# Reading a Nanobody Interface on Acylphosphatase

The target is an acylphosphatase from a Spirochaetaceae bacterium, a small enzyme of a family that hydrolyzes acyl phosphates. The site lies where the edge of its beta sheet meets a helix, and the binder is a nanobody that reaches it with CDR2 and CDR3.

Target sequence: MDEKPVKAFTATVTGRVQGVGFRFSTQRKAKELGLSGFVQNRMDGAVRVVAEGNPEALSLLATWLSKGPPGAFVRNVHIENHQPHGSYNGFTVEF

Starting nanobody: QVQLVESGGGSVQAGGSLRLSCAASGQTSSIKLVGWFRQAPGKEREGVAALIPDLDIPYYADSVKGRFTVSLDNAKNTVYLQMNSLKPEDTALYYCAAARSATINRIRESDFDYWGQGTQVTVSA

Computed backbone of the complex, before any changes:
């Protein structure tokens, strides 16, 4: 693999998305896709996902976030692109 | 202010293909999402496909997955909709739309700020 473009986004996931295993499931999916970053619950009830890696993997994560785990009801997934930070060690659940 | 101009519509037999274009001008750096909508006679306008230009992340309605592909030419500020395996039910007026923020899990009219005039696609049996 001679070239590996790295992109990054922050997704804000709204709906019935806290208390349903969303963060754990997101971490599992992101690790499966080889992405780095983190997921955290927000005080307003949203889930925030910061992800960096291969653009195809990012697209798959975004698609997955639109559904979430069983028990979730995803209303909106808002995506903001940004420059990769490059310092994340794996994909973590943050508080 | 952003202006959007669609082109490439026309008539084709079922099973055929068409490529629609959406040329953007004006303050195009503010565009975070580009979408395609369609409106068949007697129906409400529905979302077909969308693309986050900065990430090249596409999203499709279930009715067109596998048949339609959205893509971007950054140099020309132009988004394309490649429509393959066309069916008579794809007959509609197709609109290009753009938004200043990217919400991707649904392709809803209310999320889009700028609209083109539309280009007609007619698919005969």
């Amino acid at each position: 693999m001679d070239e590996k473009p790295v992109k990054a986004f922050t997704a804000t996931v709204t709906g019935r998305v806290q208390g349903v295993g969303f963060r754990f499931s997101t971490q599992r999916k992101a690790k499966e896709l080889g992405l780095s970053g983190f997921v955290q619950n927000r005080m307003d009830g949203a889930v925030r996902v910061v992800a960096e890696g291969n653009p195809e993997a990012l697209s798959l994560l975004a698609t997955w976030l639109s559904k979430g785990p069983p028990g979730a009801f995803v209303r909106n997934v808002h995506i903001e692109n940004h420059q990769p930070h490059g310092s994340y060690n794996g994909f973590t659940v943050e508080f | 202010q952003v202006q959007l101009v669609e082109s490439g519509g026309g008539s084709v037999q079922a099973g055929g293909s068409l490529r629609l274009s959406c040329a953007a001008s004006g303050q195009t750096s503010s565009i975070k999402l580009v979408g395609w909508f369609r409106q068949a006679p007697g129906k409400e306008r529905e979302g077909v496909a969308a693309l986050i230009p900065d990430l090249d992340i596409p999203y499709y309605a279930d009715s067109v997955k596998g048949r339609f592909t959205v893509s971007l030419d950054n140099a020309k500020n132009t988004v394309y909709l490649q429509m393959n395996s066309l069916k008579p039910e794809d007959t509609a007026l197709y609109y290009c739309a753009a938004a200043r923020s990217a919400t991707i899990n649904r392709i809803r009219e209310s999320d889009f700020d700028y609209w083109g005039q539309g280009t007609q696609v007619t698919v005969s049996a």

None of these binders has been made or tested, so every structure and binding effect is computed. Numbering runs sequentially along each chain, without an antibody scheme.

At the start, CDR3 pairs its backbone with the target strand at Val77 and Ile79, while CDR2 rests against the target's Phe9, Ser59, Ile79 and Asn81. Every substitution is made in the binder, and each design is compared with its parent, the best design so far.

## 1. R106E

Q: Does R106E make the binder bind the target better?

A: No, it is predicted to bind worse. Arg106 in CDR3 only grazes the target's Arg75, yet with glutamate the complex cannot be modelled reliably. An acid beside an arginine sounds attractive, so this contact does not explain the loss.

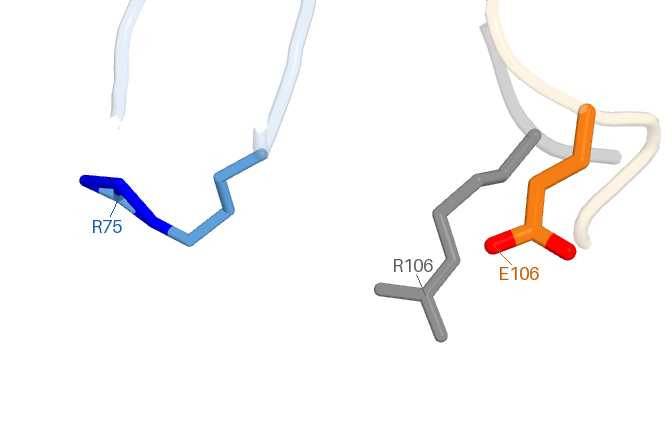
R106E beside the target's Arg75, with the old side chain in gray, the new one in orange and target residues in blue. Only one of the repeated predictions is pictured each time, with dashes for its possible hydrogen bonds; the text goes by what most predictions agree on, which may be fewer bonds.

## 2. P58T and N105I

Q: How would P58T and N105I together change engagement with the target?

A: They are predicted to weaken it, leaving the binder's placement uncertain. Pro58 in CDR2 only brushes the target's Ser59, whereas Asn105 in CDR3 lies against the target's Ser66, Asn76 and Val77 and hydrogen-bonds to the backbone of Arg75 and Val77. Isoleucine's side chain cannot make such bonds, a plausible cause, though the substitutions are not separated.

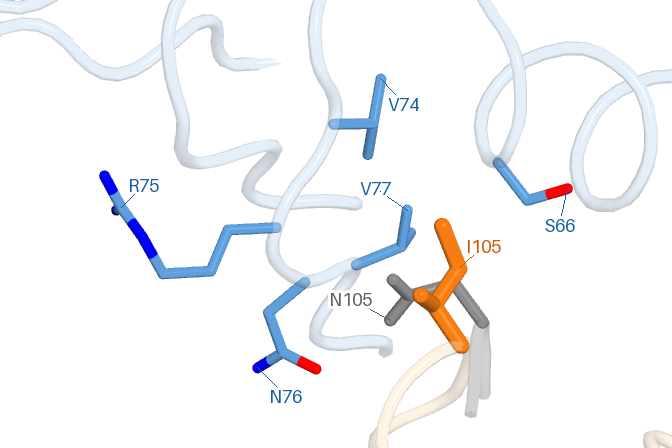
N105I with the target's Ser66 and the stretch from Val74 to Val77.

## 3. I104K

Q: Would I104K make this binder worse or better?

A: Far worse, by prediction, with no dependable bound arrangement. Ile104 in CDR3 nestles among the target's Ala62, Val77 and Ile79 while its backbone pairs with Val77. Lysine probably fails because it brings a charge into this nonpolar patch between helix and strand.

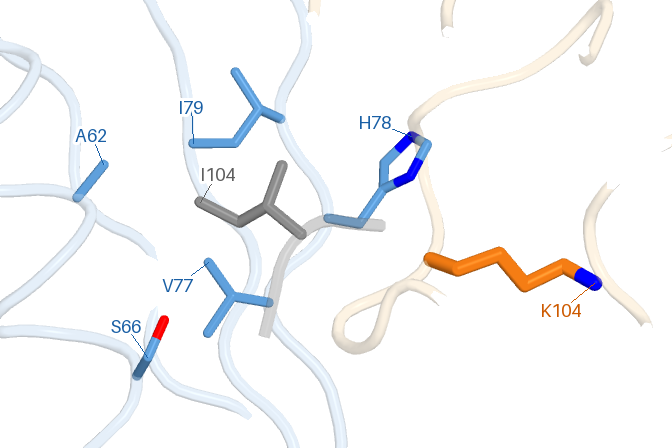
I104K laid onto the parent's pose, near the target's Ala62, Ser66, Val77, His78 and Ile79.

## 4. Y59K

Q: Is the Y59K variant predicted to bind more strongly?

A: No, it appears comparable. The binder's Tyr59, in CDR2, just reaches the target's Ser66, and lysine finds no lasting partner. The position seems peripheral, and the parent stays.

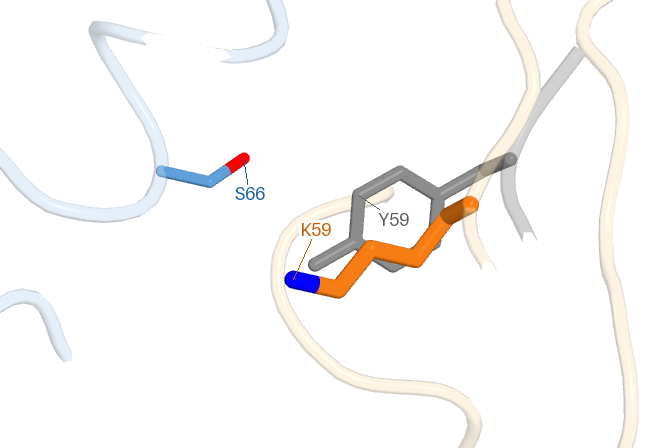
Y59K near the target's Ser66.

## 5. L55N

Q: Would L55N be preferred over the parent?

A: No, the parent is predicted to bind far better. The binder's Leu55, in CDR2, sits against the target's Phe9 and Asn81, and with asparagine no clear binding mode emerges. The two side chains are similar in size, which suggests that nonpolar character matters beside the aromatic ring.

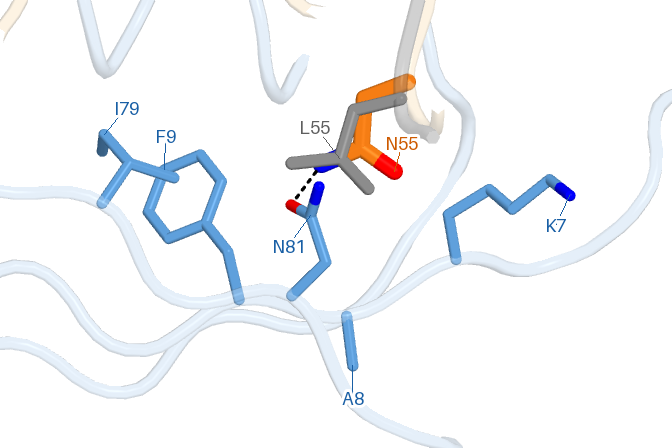
L55N among the target's Lys7, Ala8, Phe9, Ile79 and Asn81.

## 6. N105W

Q: Does N105W improve binding?

A: No, predicted binding falls sharply and the pose becomes uncertain. The small amide of the binder's Asn105 bonds to the target backbone at Arg75 and Val77. A bulky indole probably cannot fit there or reproduce those bonds, a reading consistent with the loss in the design carrying N105I.

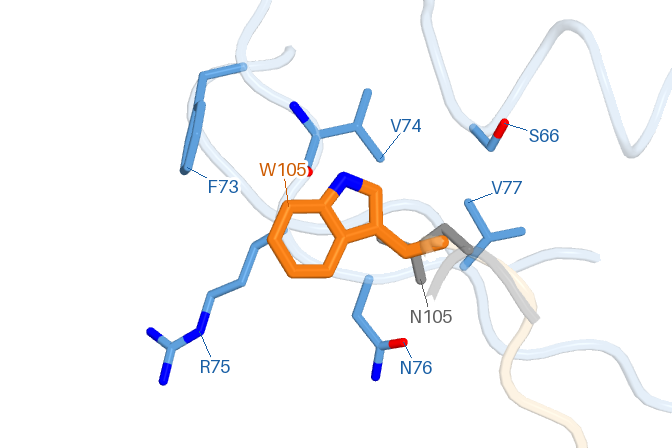
N105W with the target's Ser66 and the stretch from Phe73 to Val77.

## 7. A102V

Q: What does A102V do to engagement with the target?

A: It weakens predicted engagement greatly, and no trustworthy complex results. The backbone of Ala102 in CDR3 hydrogen-bonds to the target's His78 and pairs with the backbone of Ile79. Valine's branched side chain may crowd this close approach.

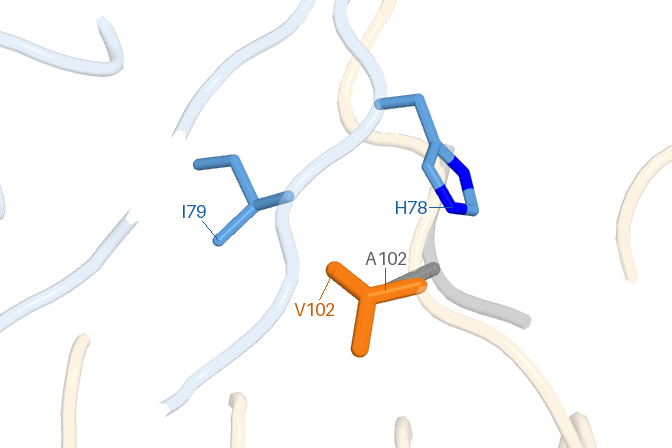
A102V beside the target's His78 and Ile79.

## 8. L55V

Q: Is the binder worse or better with L55V?

A: Worse, as modelled, and its position on the target is unresolved. Valine remains nonpolar but is shorter than leucine and branches earlier, so it may not reach the target's Phe9 and Asn81 as well. Hydrophobicity alone appears insufficient.

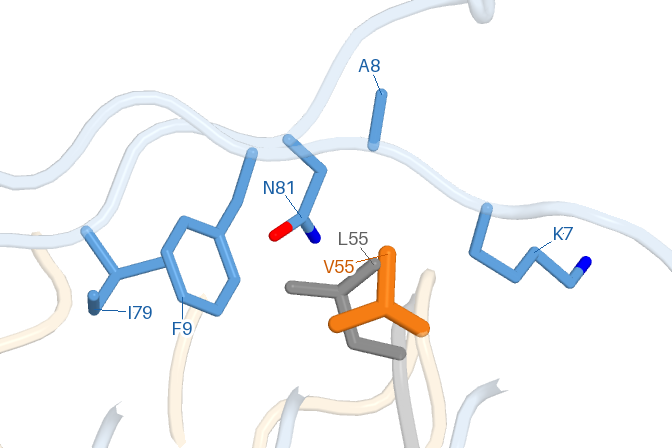
L55V facing the target's Phe9 and Asn81, with Lys7, Ala8 and Ile79 nearby.

## 9. A102G

Q: Is A102G predicted to bind more strongly?

A: No, it appears to bind more weakly, without a well-defined pose. Glycine could in principle keep the backbone bonds to the target's His78 and Ile79, but its flexibility may loosen the loop. With valine also losing, alanine seems to balance small size against backbone restraint.

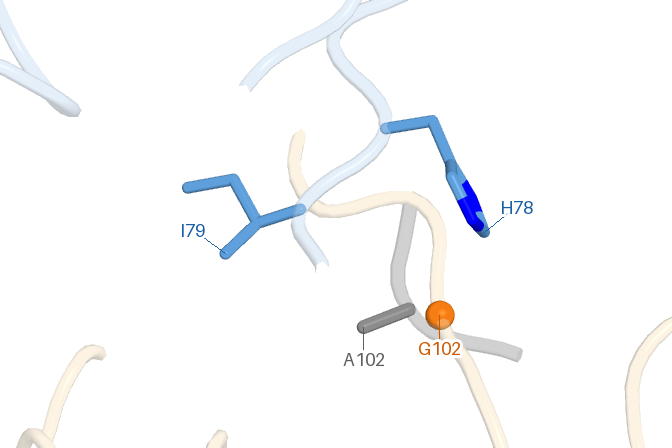
A102G next to the target's His78 and Ile79.

## 10. L55A

Q: Would L55A be chosen over the parent for engaging the target?

A: No, the parent is expected to bind far better, and the variant cannot be placed with confidence. Alanine removes most of the side chain that meets the target's Phe9 and Asn81. The penalty exceeds valine's, as it should if nonpolar bulk matters here.

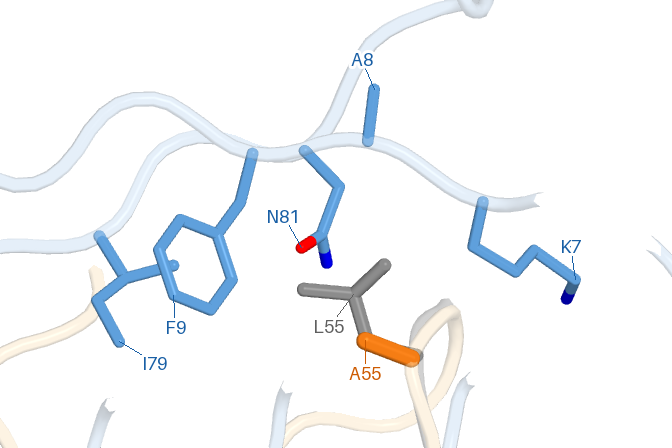
L55A with the target's Lys7, Ala8, Phe9, Ile79 and Asn81.

## 11. S101H

Q: Does S101H make the binder bind better?

A: No, predicted binding stays about the same. Ser101 in CDR3 makes only glancing contact with the target's His78, while histidine settles against it. An added contact need not bring a gain, and the starting design remains the parent.

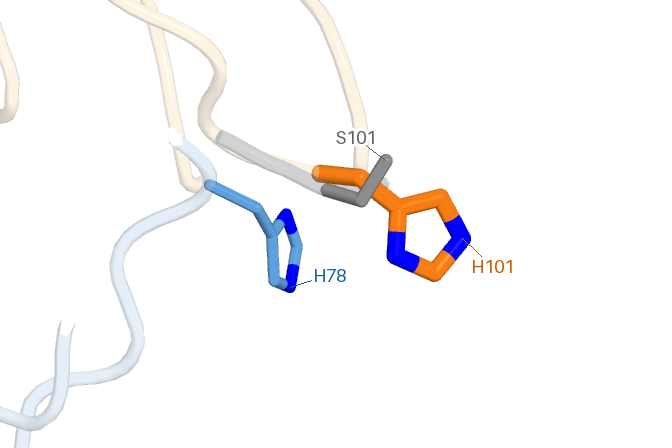
S101H beside the target's His78.

## 12. D54A and T103I

Q: How would D54A and T103I together change engagement?

A: They strengthen predicted engagement greatly, and this design becomes the parent. In CDR2, Ala54 keeps aspartate's contact with the target's Asn81 but gives up its hydrogen bond. In CDR3, Ile103 lies against the target's Asn76, as threonine does. The binder's Ala102 also loses its backbone bond to the target's His78.

These contacts do not explain the gain. Less polar side chains may be cheaper to strip of water on binding, but neither substitution can take the credit alone.

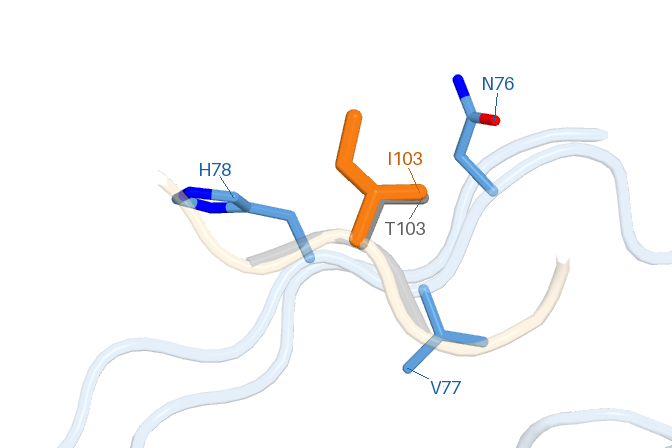
T103I along the target's Asn76, Val77 and His78.

## 13. S101K

Q: Would S101K make this binder worse or better?

A: Better, by prediction, and it is carried forward. In this parent the binder's Ser101 hydrogen-bonds to the target's His78, and lysine trades that bond for packing. Its long, flexible chain may suit the ring's surface. Histidine also packs there without a gain, though in a different parent, so contact alone does not explain the result.

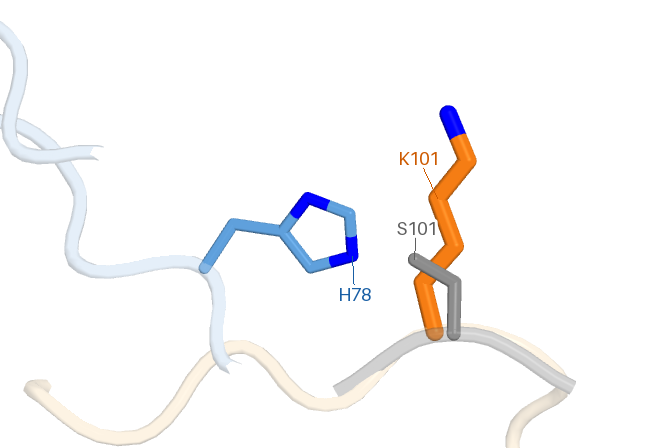
S101K next to the target's His78.

## 14. L55S

Q: Is the L55S variant predicted to bind more strongly?

A: No, it appears to bind far more weakly. Serine hydrogen-bonds to the target's Asn81 but loses leucine's packing against Phe9 and Asn81. In CDR3, Arg108 replaces Arg106 in bonding to the target's Asn76. As with asparagine, valine and alanine, the likely problem is lost nonpolar surface, which the new bond does not repay.

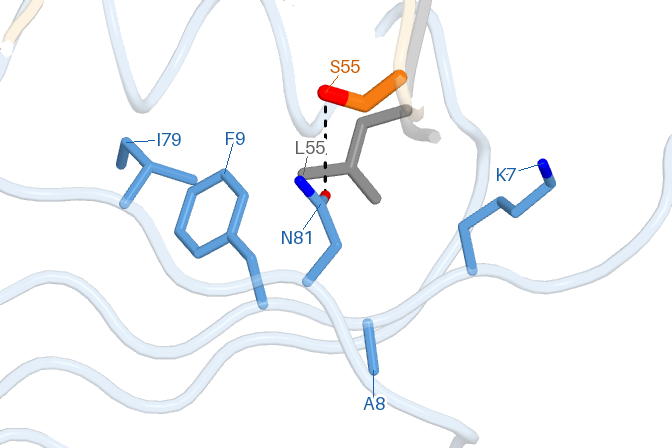
L55S near the target's Lys7, Ala8, Phe9, Ile79 and Asn81.

## 15. I52Y

Q: Would I52Y be preferred over the parent?

A: Yes, it is predicted to bind better and becomes the parent. Tyr52 in CDR2 keeps isoleucine's contact with the target's Ile79 and extends to Asn81, packing against it and hydrogen-bonding to both its side chain and its backbone. A ring tipped with a hydroxyl plausibly suits this mixed surface.

Nearby contacts shift too. The binder's Leu55 gains the target's helix residues Pro55 and Leu58, while the binder's Ile57 and Ala102 lose packing against the target's Phe9 and Ile79, respectively.

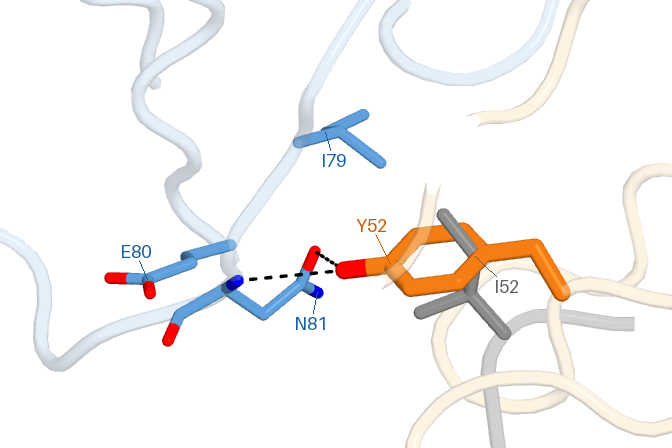
I52Y along the target's Ile79, Glu80 and Asn81.

## 16. A54W

Q: Does A54W improve binding?

A: Yes, predicted binding goes up, and the substitution is kept. The side chain of the binder's Ala54 meets only the target's Asn81, whereas tryptophan spreads across Lys7, Ala8, Phe9 and Asn81, retaining the backbone hydrogen bond to Lys7. The binder's Leu55 gains a backbone bond to the target's Ser59, and the binder's Arg106 now packs against the target's Asn76.

The binder's Tyr52 loses all its contacts with the target's Asn81. The indole's broad coverage of the sheet appears to outweigh that loss.

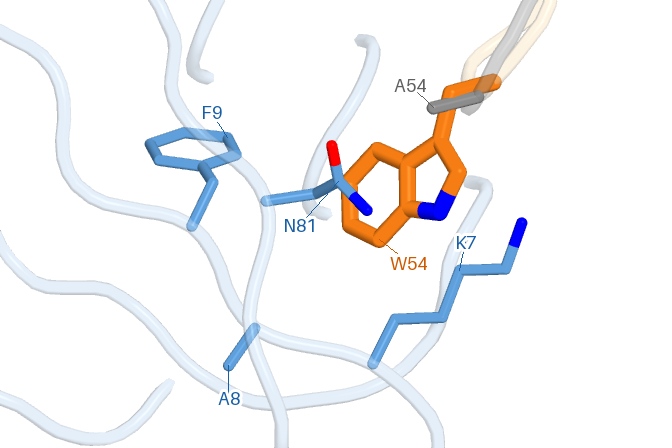
A54W against the target's Lys7, Ala8, Phe9 and Asn81.

## 17. R106L

Q: How would R106L change engagement with the target?

A: It leaves predicted engagement about unchanged, so the parent stays. The binder's Arg106 packs against and hydrogen-bonds to the target's Asn76, while leucine only skims Arg75 and Asn76. The binder's Arg108 picks up a bond to Asn76 and Ile103 gains contact with the target's His78, which may compensate. Arginine seems dispensable in this parent, although glutamate loses in the starting design.

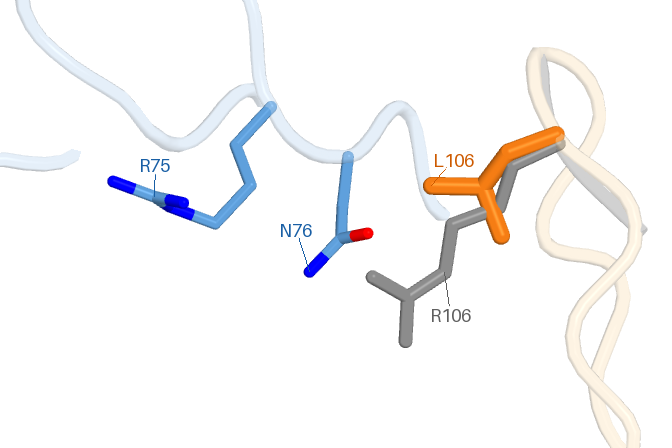
R106L near the target's Arg75 and Asn76.

## What this target asks of a binder

The best design is the one from step 16. It carries I52Y, D54W, S101K and T103I relative to the start and is predicted to bind far better, with a confidently modelled interface.

Final nanobody: QVQLVESGGGSVQAGGSLRLSCAASGQTSSIKLVGWFRQAPGKEREGVAALYPWLDIPYYADSVKGRFTVSLDNAKNTVYLQMNSLKPEDTALYYCAAARKAIINRIRESDFDYWGQGTQVTVSA

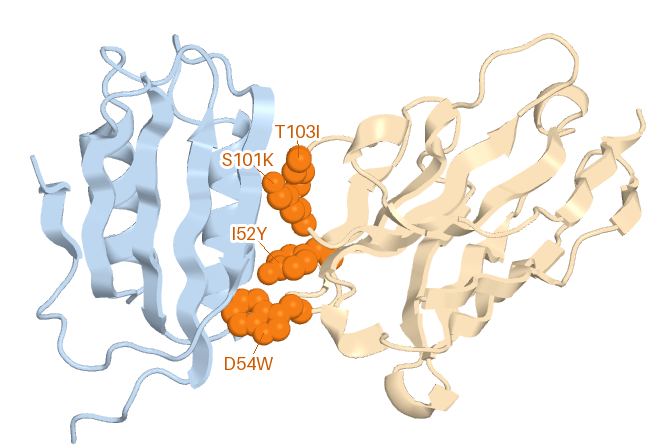
The whole final complex, with the target in pale blue, the binder in pale orange and side chains that differ from the start as orange spheres.

In CDR3, the predictions favor backbone pairing with the target's Val77 and Ile79, supported by a small Ala102, a nonpolar Ile104 between helix and strand, and a compact Asn105 that bonds to the target backbone. Lys101 is favored beside the target's His78, and Ile103 beside its Asn76, although Ile103 is supported only jointly with D54A.

In CDR2, they favor broad packing: Tyr52 on the target's Ile79, Trp54 across its Lys7 to Phe9 and Asn81, and Leu55 between its Phe9 and the helix. Binder positions 59 and 106 tolerate lysine and leucine, respectively.

The predictions argue against a smaller or polar residue at binder position 55, valine or glycine at 102, a charge at 104, a bulky ring at 105 and glutamate at 106. Above all, they favor keeping the nonpolar packing around the target's Phe9 over trading it for a hydrogen bond.